Mutating a nanobody against Nocardiopsis DivIVA

The site on the cell division initiation protein DivIVA poses a problem of mixed chemistry. A helix and neighbouring strands interleave acidic and basic side chains with nonpolar ones, so a binder must cover greasy surface without burying charges unpaired. All binding effects reported here, like the structures behind them, are computed rather than measured.

Target sequence: MHPLAPALPEPEFDLVLRGFDRNQVADVIEHGLRALVSPGSSTISGEWLRAPEFDVVLRGLDRDQVLDYLGLLADRLDGRQDGTRPHTGS

Starting nanobody: QVQLAESGGGLVQAGGSLRLSCAASGRDFDILSMGWFRQAPGKERDFVAGIGIRTGITYYADSVKGRFTITRDNYKNTLYLQMDSLKPEDTAVYYCKGFAFSDRRGKFEPVWGQGTLVTVSS

Structure prediction before any mutation:
Amino acid sequence: MHPLAPALPEPEFDLVLRGFDRNQVADVIEHGLRALVSPGSSTISGEWLRAPEFDVVLRGLDRDQVLDYLGLLADRLDGRQDGTRPHTGS
Amino acid sequence: QVQLAESGGGLVQAGGSLRLSCAASGRDFDILSMGWFRQAPGKERDFVAGIGIRTGITYYADSVKGRFTITRDNYKNTLYLQMDSLKPEDTAVYYCKGFAFSDRRGKFEPVWGQGTLVTVSS
Repeated sequence: MHPLAPALPEPEFDLVLRGFDRNQVADVIEHGLRALVSPGSSTISGEWLRAPEFDVVLRGLDRDQVLDYLGLLADRLDGRQDGTRPHTGS
Repeated sequence: QVQLAESGGGLVQAGGSLRLSCAASGRDFDILSMGWFRQAPGKERDFVAGIGIRTGITYYADSVKGRFTITRDNYKNTLYLQMDSLKPEDTAVYYCKGFAFSDRRGKFEPVWGQGTLVTVSS
């Protein structure tokens, strides 16, 4: 069981040509945030956050910025879930 | 640029209820998510509850789950927080947060309201 987690990171995403669909990105982020703040209410994994499938649209969110943020969420989620897994010893 | 304005705070006895409102306004606002945060004296701002604008998915901090309910009126662009079974430790300034497009900055970013004070006396 982890102690109190640090504050969740705050995203900023540029609106760019040929970026990710903003609604799809928001949906994935909301699932990730739900998993972080309410453990046990969600079964998604860090791997799921790191491998999203988004449409590329004419005016969308900057792809690198989105993937970087999802990576941060995934790392946070892995850190919480590792605390509940059987460990392998090292 | 969207603007958020909270209302509904006040003084209430422990065990009582309050409903907070957050009105979203502005031209051409494009908002992707909304939520409530709170900051008690001498503490960092903490997450309370969130809601997906498209999905309606709600999620809550463990400390308020079962006592607080987040809802949104899509037609009025208004976010609500129904707070029941209030405790003195719920005393805080409550902030509405959105994740919204800033036309001036060309990006989606957090937007915060001014806050509304909730005081729960024992």

Residues are numbered sequentially along each chain, not by an antibody scheme, and mutations always refer to the binder.

In round 1, Ile51His, Thr58Ile and Phe101Leu are predicted to yield a much looser binder than the starting design. Ile51 and Thr58 in CDR2 only graze the target, while Phe101 in CDR3 rests on target Leu15. The variant has no reliable placement, so the cause cannot be traced.

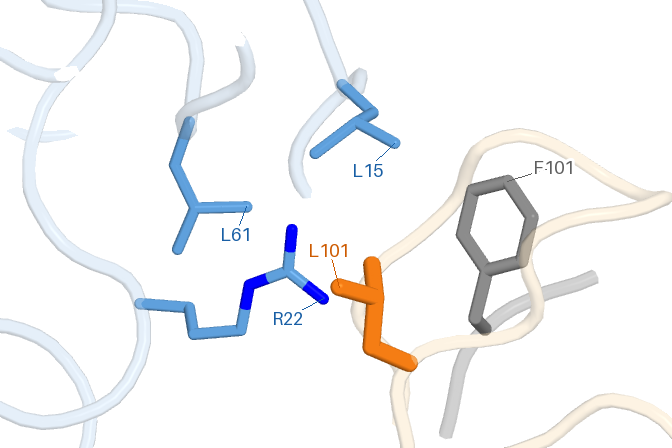
Phe101Leu near target Leu15, Arg22 and Leu61, with the old side chain gray, the new one orange and target residues blue. Throughout, dashed lines are the polar contacts of just the one model drawn; the discussion ignores those that don't recur across predictions.

The round 2 variant, Gly52His, Arg54Tyr and Phe108Leu, is expected to bind far more weakly. Originally, Gly52 brushes target Glu30, Arg54 pairs with target Asp27, and Phe108 in CDR3 lies against target Arg22 and Leu61. Tyrosine cannot form that salt bridge, but with no credible pose, no single mutation can be blamed.

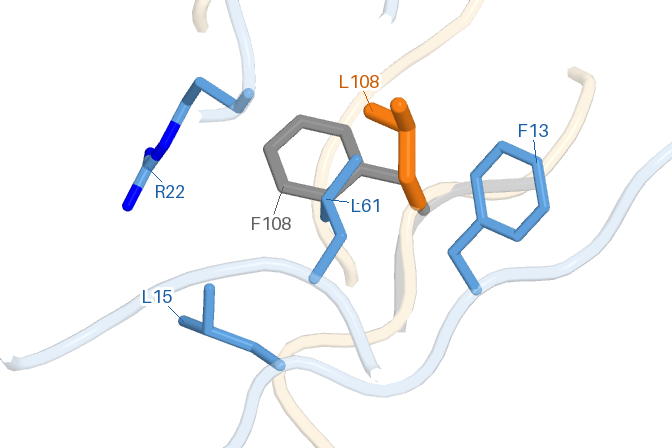
Phe108Leu, laid onto the earlier pose, near target Phe13, Leu15, Arg22 and Leu61.

Given Tyr59His, Lys107Phe and Glu109Tyr in round 3, the binder is predicted to bind much worse. Tyr59 in CDR2 covers target Leu33, Arg34 and Val37, and Lys107 in CDR3 forms salt bridges with target Glu12 and Asp14. Those losses may outweigh removing Glu109's repulsion with target Glu12, although the new pose is too uncertain to tell.

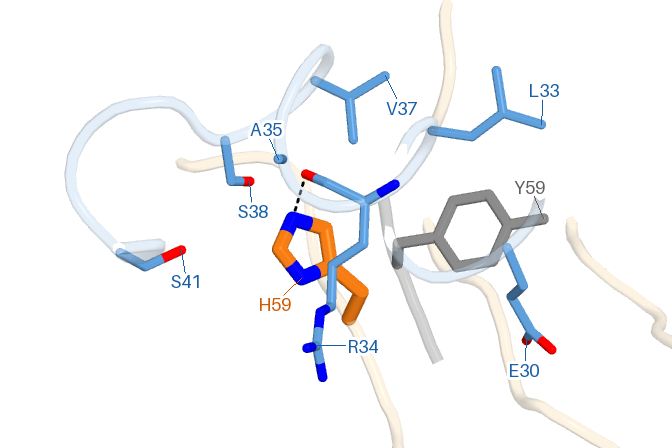
Tyr59His near target Leu33, Arg34 and Val37.

Round 4 applies Leu32Asn, Thr58Ile and Phe108Leu, yielding a far looser binder in the model. Leu32 in CDR1 sits against target Arg22 and Ala26, and polar asparagine may replace it poorly. With three changes and no dependable pose, this remains a guess.

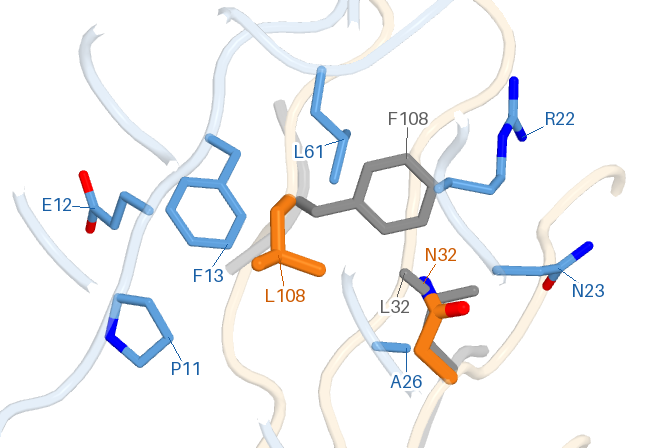
Phe108Leu and Leu32Asn, laid onto the earlier pose, near target Phe13, Arg22, Ala26 and Leu61.

The Gly52Ile variant of round 5 is predicted to show far weaker binding. Glycine hardly reaches target Glu30, yet replacing it leaves no convincing complex. A branched side chain may lack room in this arrangement.

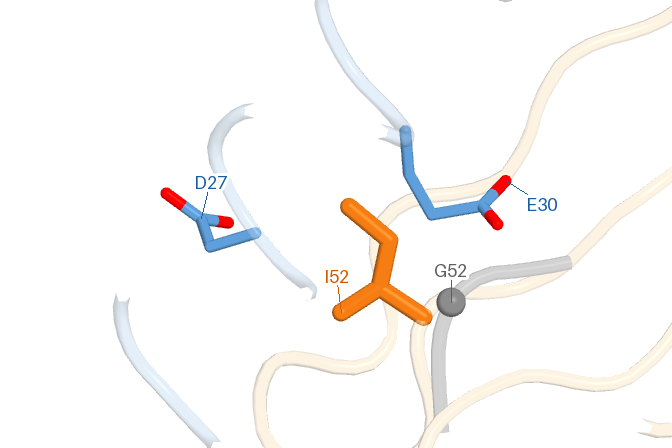
Gly52Ile near target Asp27 and Glu30.

With Asp30Tyr, Phe101Thr and Pro110Trp in round 6, the binder is expected to bind much worse. The mutations remove Asp30's salt bridge to target Arg22, the ring against target Leu15, and the CDR3 proline against target Glu10. Again no trustworthy pose emerges, and the starting design remains the best so far.

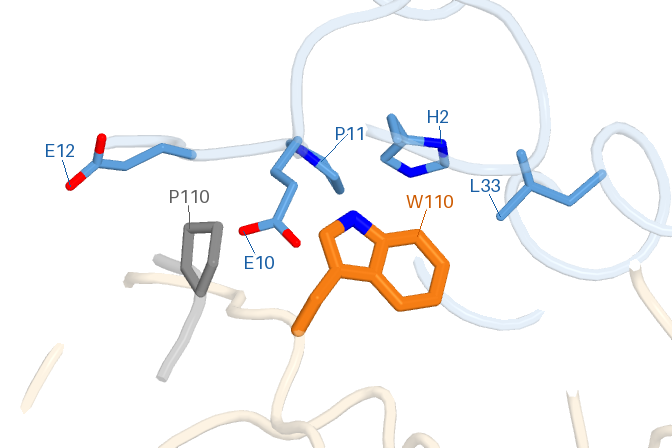
Pro110Trp near target Glu10, Pro11 and Leu33.

Round 7 combines Leu32Tyr, Gly52Ile and Pro110Phe, yielding a predicted tighter binder that becomes the best design so far. The pose shifts. Tyr32 adds hydrogen bonds to target Arg22 and Asn23, which leucine's side chain cannot make. Phe110 extends beyond proline's contact with target Glu10 to Leu8, Pro9, Pro11 and Leu33, a largely nonpolar patch suited to a ring. Binder Ser33 gains a backbone hydrogen bond to target Glu30 as Thr55 loses its own bond there. Ile52 only skims the helix. It was harmful alone, so its companions or the new pose presumably accommodate it.

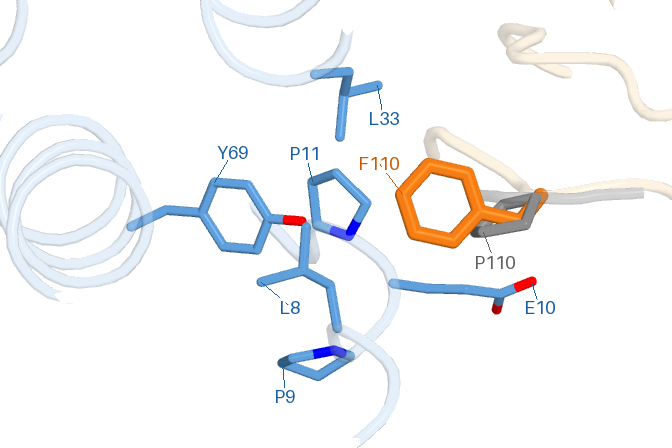
Pro110Phe, with the old binder laid onto the new pose, near target Leu8, Pro9, Glu10, Pro11 and Leu33.

The round 8 variant, Arg54Ser, Thr55Asp and Gly106Glu, is predicted to bind more strongly, and all three mutations are carried forward. Ser54 gives up the salt bridge to target Asp27, and position 55 has no lasting contact before or after. In CDR3, where glycine merely grazed target Phe13, Glu106 lies along target Leu15 and pairs with target Arg59. This is a plausible source of the gain, though it is not tested alone.

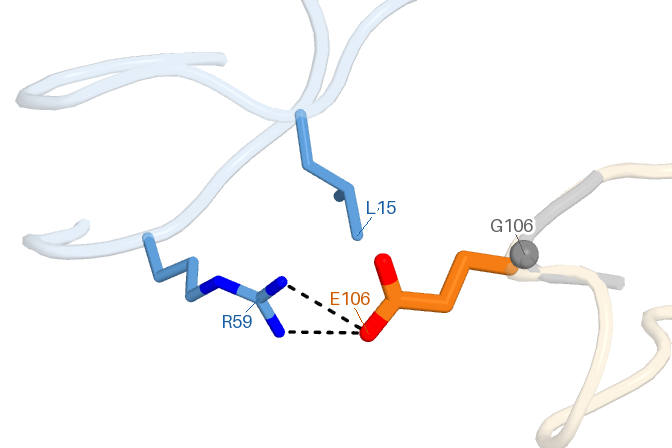
Gly106Glu near target Leu15 and Arg59.

If given Phe101Trp, Glu106Ile and Phe110Gln in round 9, the binder is expected to bind no differently, so they are not kept. Trp101 retains phenylalanine's current contact with target Arg22 and adds Leu61. Ile106 keeps target Leu15 but loses the salt bridge, and Gln110 trades its nonpolar patch for a hydrogen bond to target His2. Gains and losses may cancel.

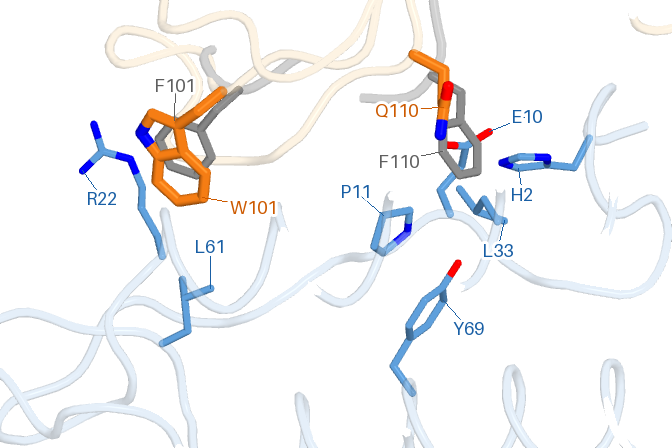
Phe110Gln and Phe101Trp near target His2, Pro11, Arg22 and Leu61.

Round 10 introduces Asp30Pro, Glu109Thr and Phe110Tyr, yielding a binder predicted to match the best design so far, which stays unchanged. In a shifted pose, Pro30 loses the salt bridge to target Arg22, and Tyr110 touches only target Glu10 and Pro11. Thr109 may compensate, since it hydrogen-bonds to the backbone of target Pro11 and rests on Glu12, where glutamate contributed little.

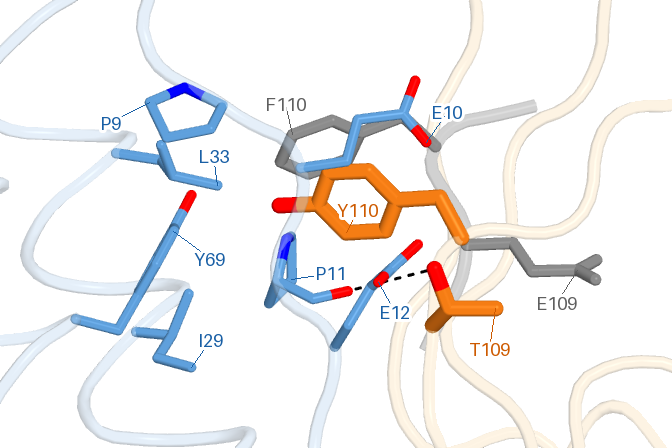
Phe110Tyr and Glu109Thr near target Glu10, Pro11 and Glu12.

The Phe101Glu variant of round 11 is expected to show weaker binding. Phenylalanine lies against target Arg22, whereas glutamate, despite its complementary charge, finds no stable partner. The pose moves, and binder Tyr32 loses its hydrogen bond to target Asn23. Position 101 appears to need a broad ring more than a charge.

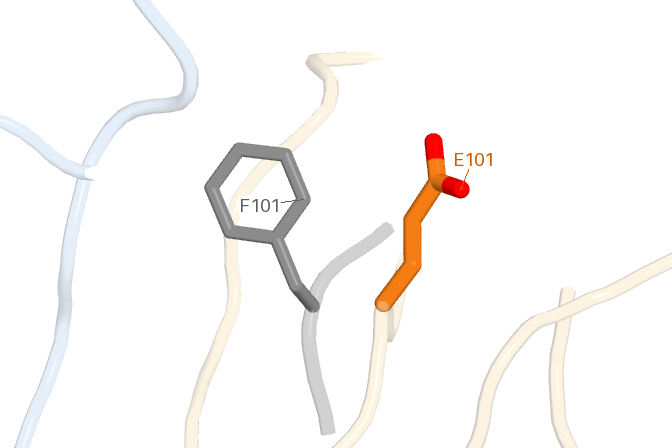
Phe101Glu, with the old binder laid onto the new pose and no target residue close enough to draw.

Given Tyr32Leu, Phe101Val and Glu106Ile in round 12, the binder is predicted to bind far worse. Leu32 loses both hydrogen bonds and touches only target Glu30, Val101 falls out of contact, and Ile106 moves to target Arg22 and Leu61 without a salt bridge. Ile106 was tolerated in round 9, which points tentatively to the two lost rings.

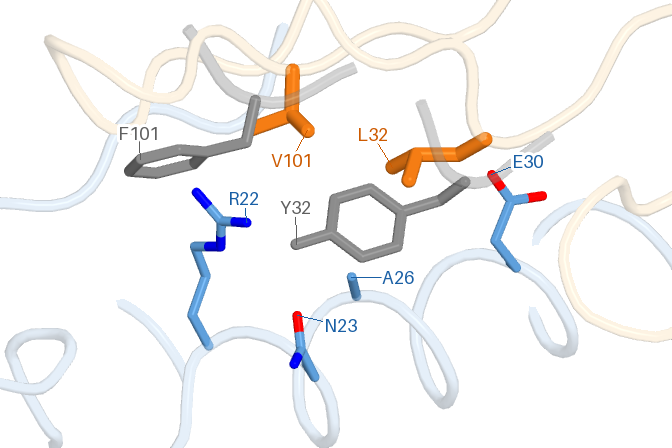
Tyr32Leu and Phe101Val near target Arg22, Asn23, Ala26 and Glu30.

In round 13, Tyr32Phe, Phe99Tyr and Phe110Leu yield a much looser binder by prediction. Phe32 still covers target Asn23 and Ala26 but has no hydroxyl for hydrogen bonding. Tyr99 in CDR3 exchanges target Ala26 for Leu33, bringing a polar group to a mostly nonpolar pocket, and Leu110 reaches only target Glu10. Any of these could contribute.

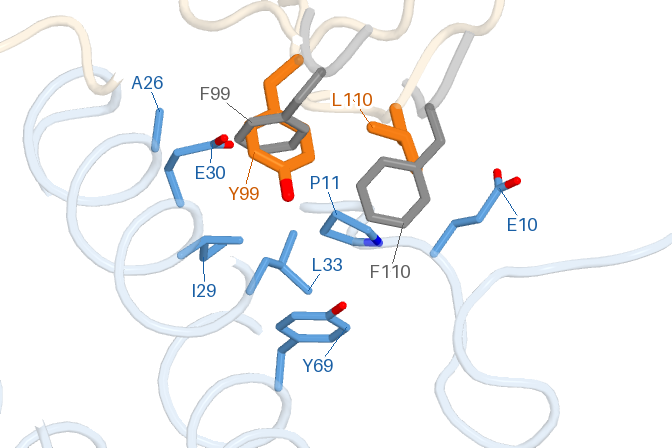
Phe99Tyr and Phe110Leu near target Pro11, Ala26, Ile29 and Leu33.

The Asp103Asn variant of round 14 is expected to bind on par with the best design so far and is not adopted. A salt bridge from CDR3 to target Arg22 becomes a hydrogen bond, suggesting that this charge is dispensable.

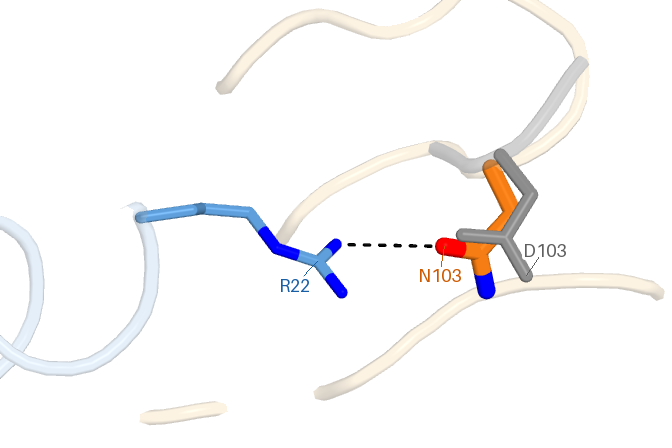
Asp103Asn near target Arg22.

With Ile57Trp, Tyr59Pro and Lys107Arg in round 15, the binder is predicted to bind much worse. Trp57 covers target His31, Arg34 and Ser42, more than isoleucine did. However, Pro59 keeps target Arg34 but loses Ser38, and Arg107 loses lysine's faint contact with target Glu12. Proline may also distort the binder's strand, which could explain why the Tyr32 bond to target Arg22 disappears.

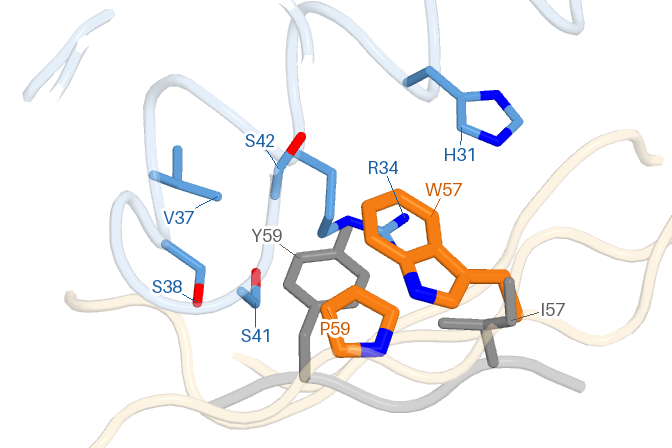
Ile57Trp and Tyr59Pro near target His31, Arg34, Ser38 and Ser42.

Round 16 applies Phe108Leu alone, yielding a predicted tighter binder that is kept. Leucine releases target Pro11 and Arg22, retains Phe13, Ala26 and Leu61, and gains a backbone hydrogen bond to Phe13. The smaller side chain may let CDR3 settle against the target strand. Binder Phe101 regains target Leu15, while Asp103 loses its salt bridge. The same mutation accompanied large losses in rounds 2 and 4, but with other partners and on the starting design.

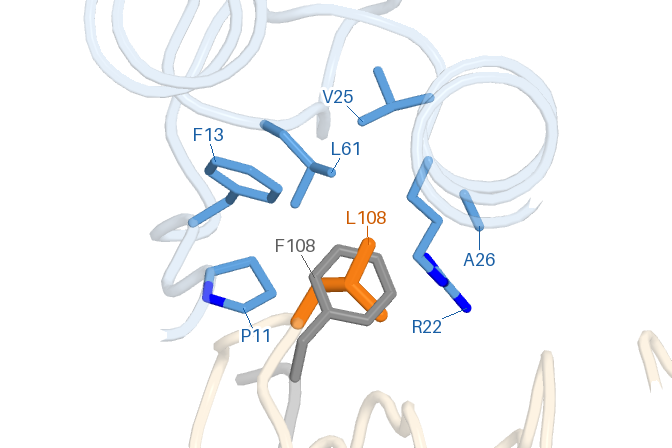
Phe108Leu near target Phe13, Ala26 and Leu61.

The best design overall carries Leu32Tyr, Gly52Ile, Arg54Ser, Thr55Asp, Gly106Glu, Phe108Leu and Pro110Phe. It has a confidently modelled interface and is predicted to bind far better than the start.

Final nanobody: QVQLAESGGGLVQAGGSLRLSCAASGRDFDIYSMGWFRQAPGKERDFVAGIIISDGITYYADSVKGRFTITRDNYKNTLYLQMDSLKPEDTAVYYCKGFAFSDRREKLEFVWGQGTLVTVSS

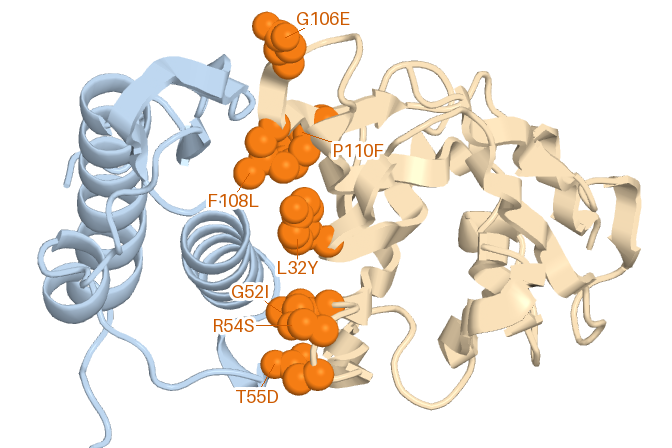
The final complex, with the target pale blue, the binder pale orange and side chains that differ from the start as orange spheres.

The predictions favor a CDR3 that pairs with the target strand, with binder positions 106 and 108 making backbone hydrogen bonds to target Leu15 and Phe13. Leucine suits position 108, and a large aromatic suits 101, beside target Leu15 and Arg22. Phe99 and Phe110 cover the nonpolar surface around target Pro11, Ile29 and Leu33, although 110 tolerates polar replacements in some combinations. Along the target helix, the preferred design uses Tyr32 to hydrogen-bond with Arg22 and Asn23, Ile52 against Glu30 and His31, and Tyr59 over Arg34 and Val37. Binder Lys107 complements target Glu12 and Asp14, while the charge at binder position 103 appears optional.

The predictions disfavor glutamate at binder position 101 and isoleucine at 52 without accompanying changes. Less certainly, because these changes only came in groups, they also disfavor small side chains at 101 and removing Tyr32, Tyr59 or Lys107.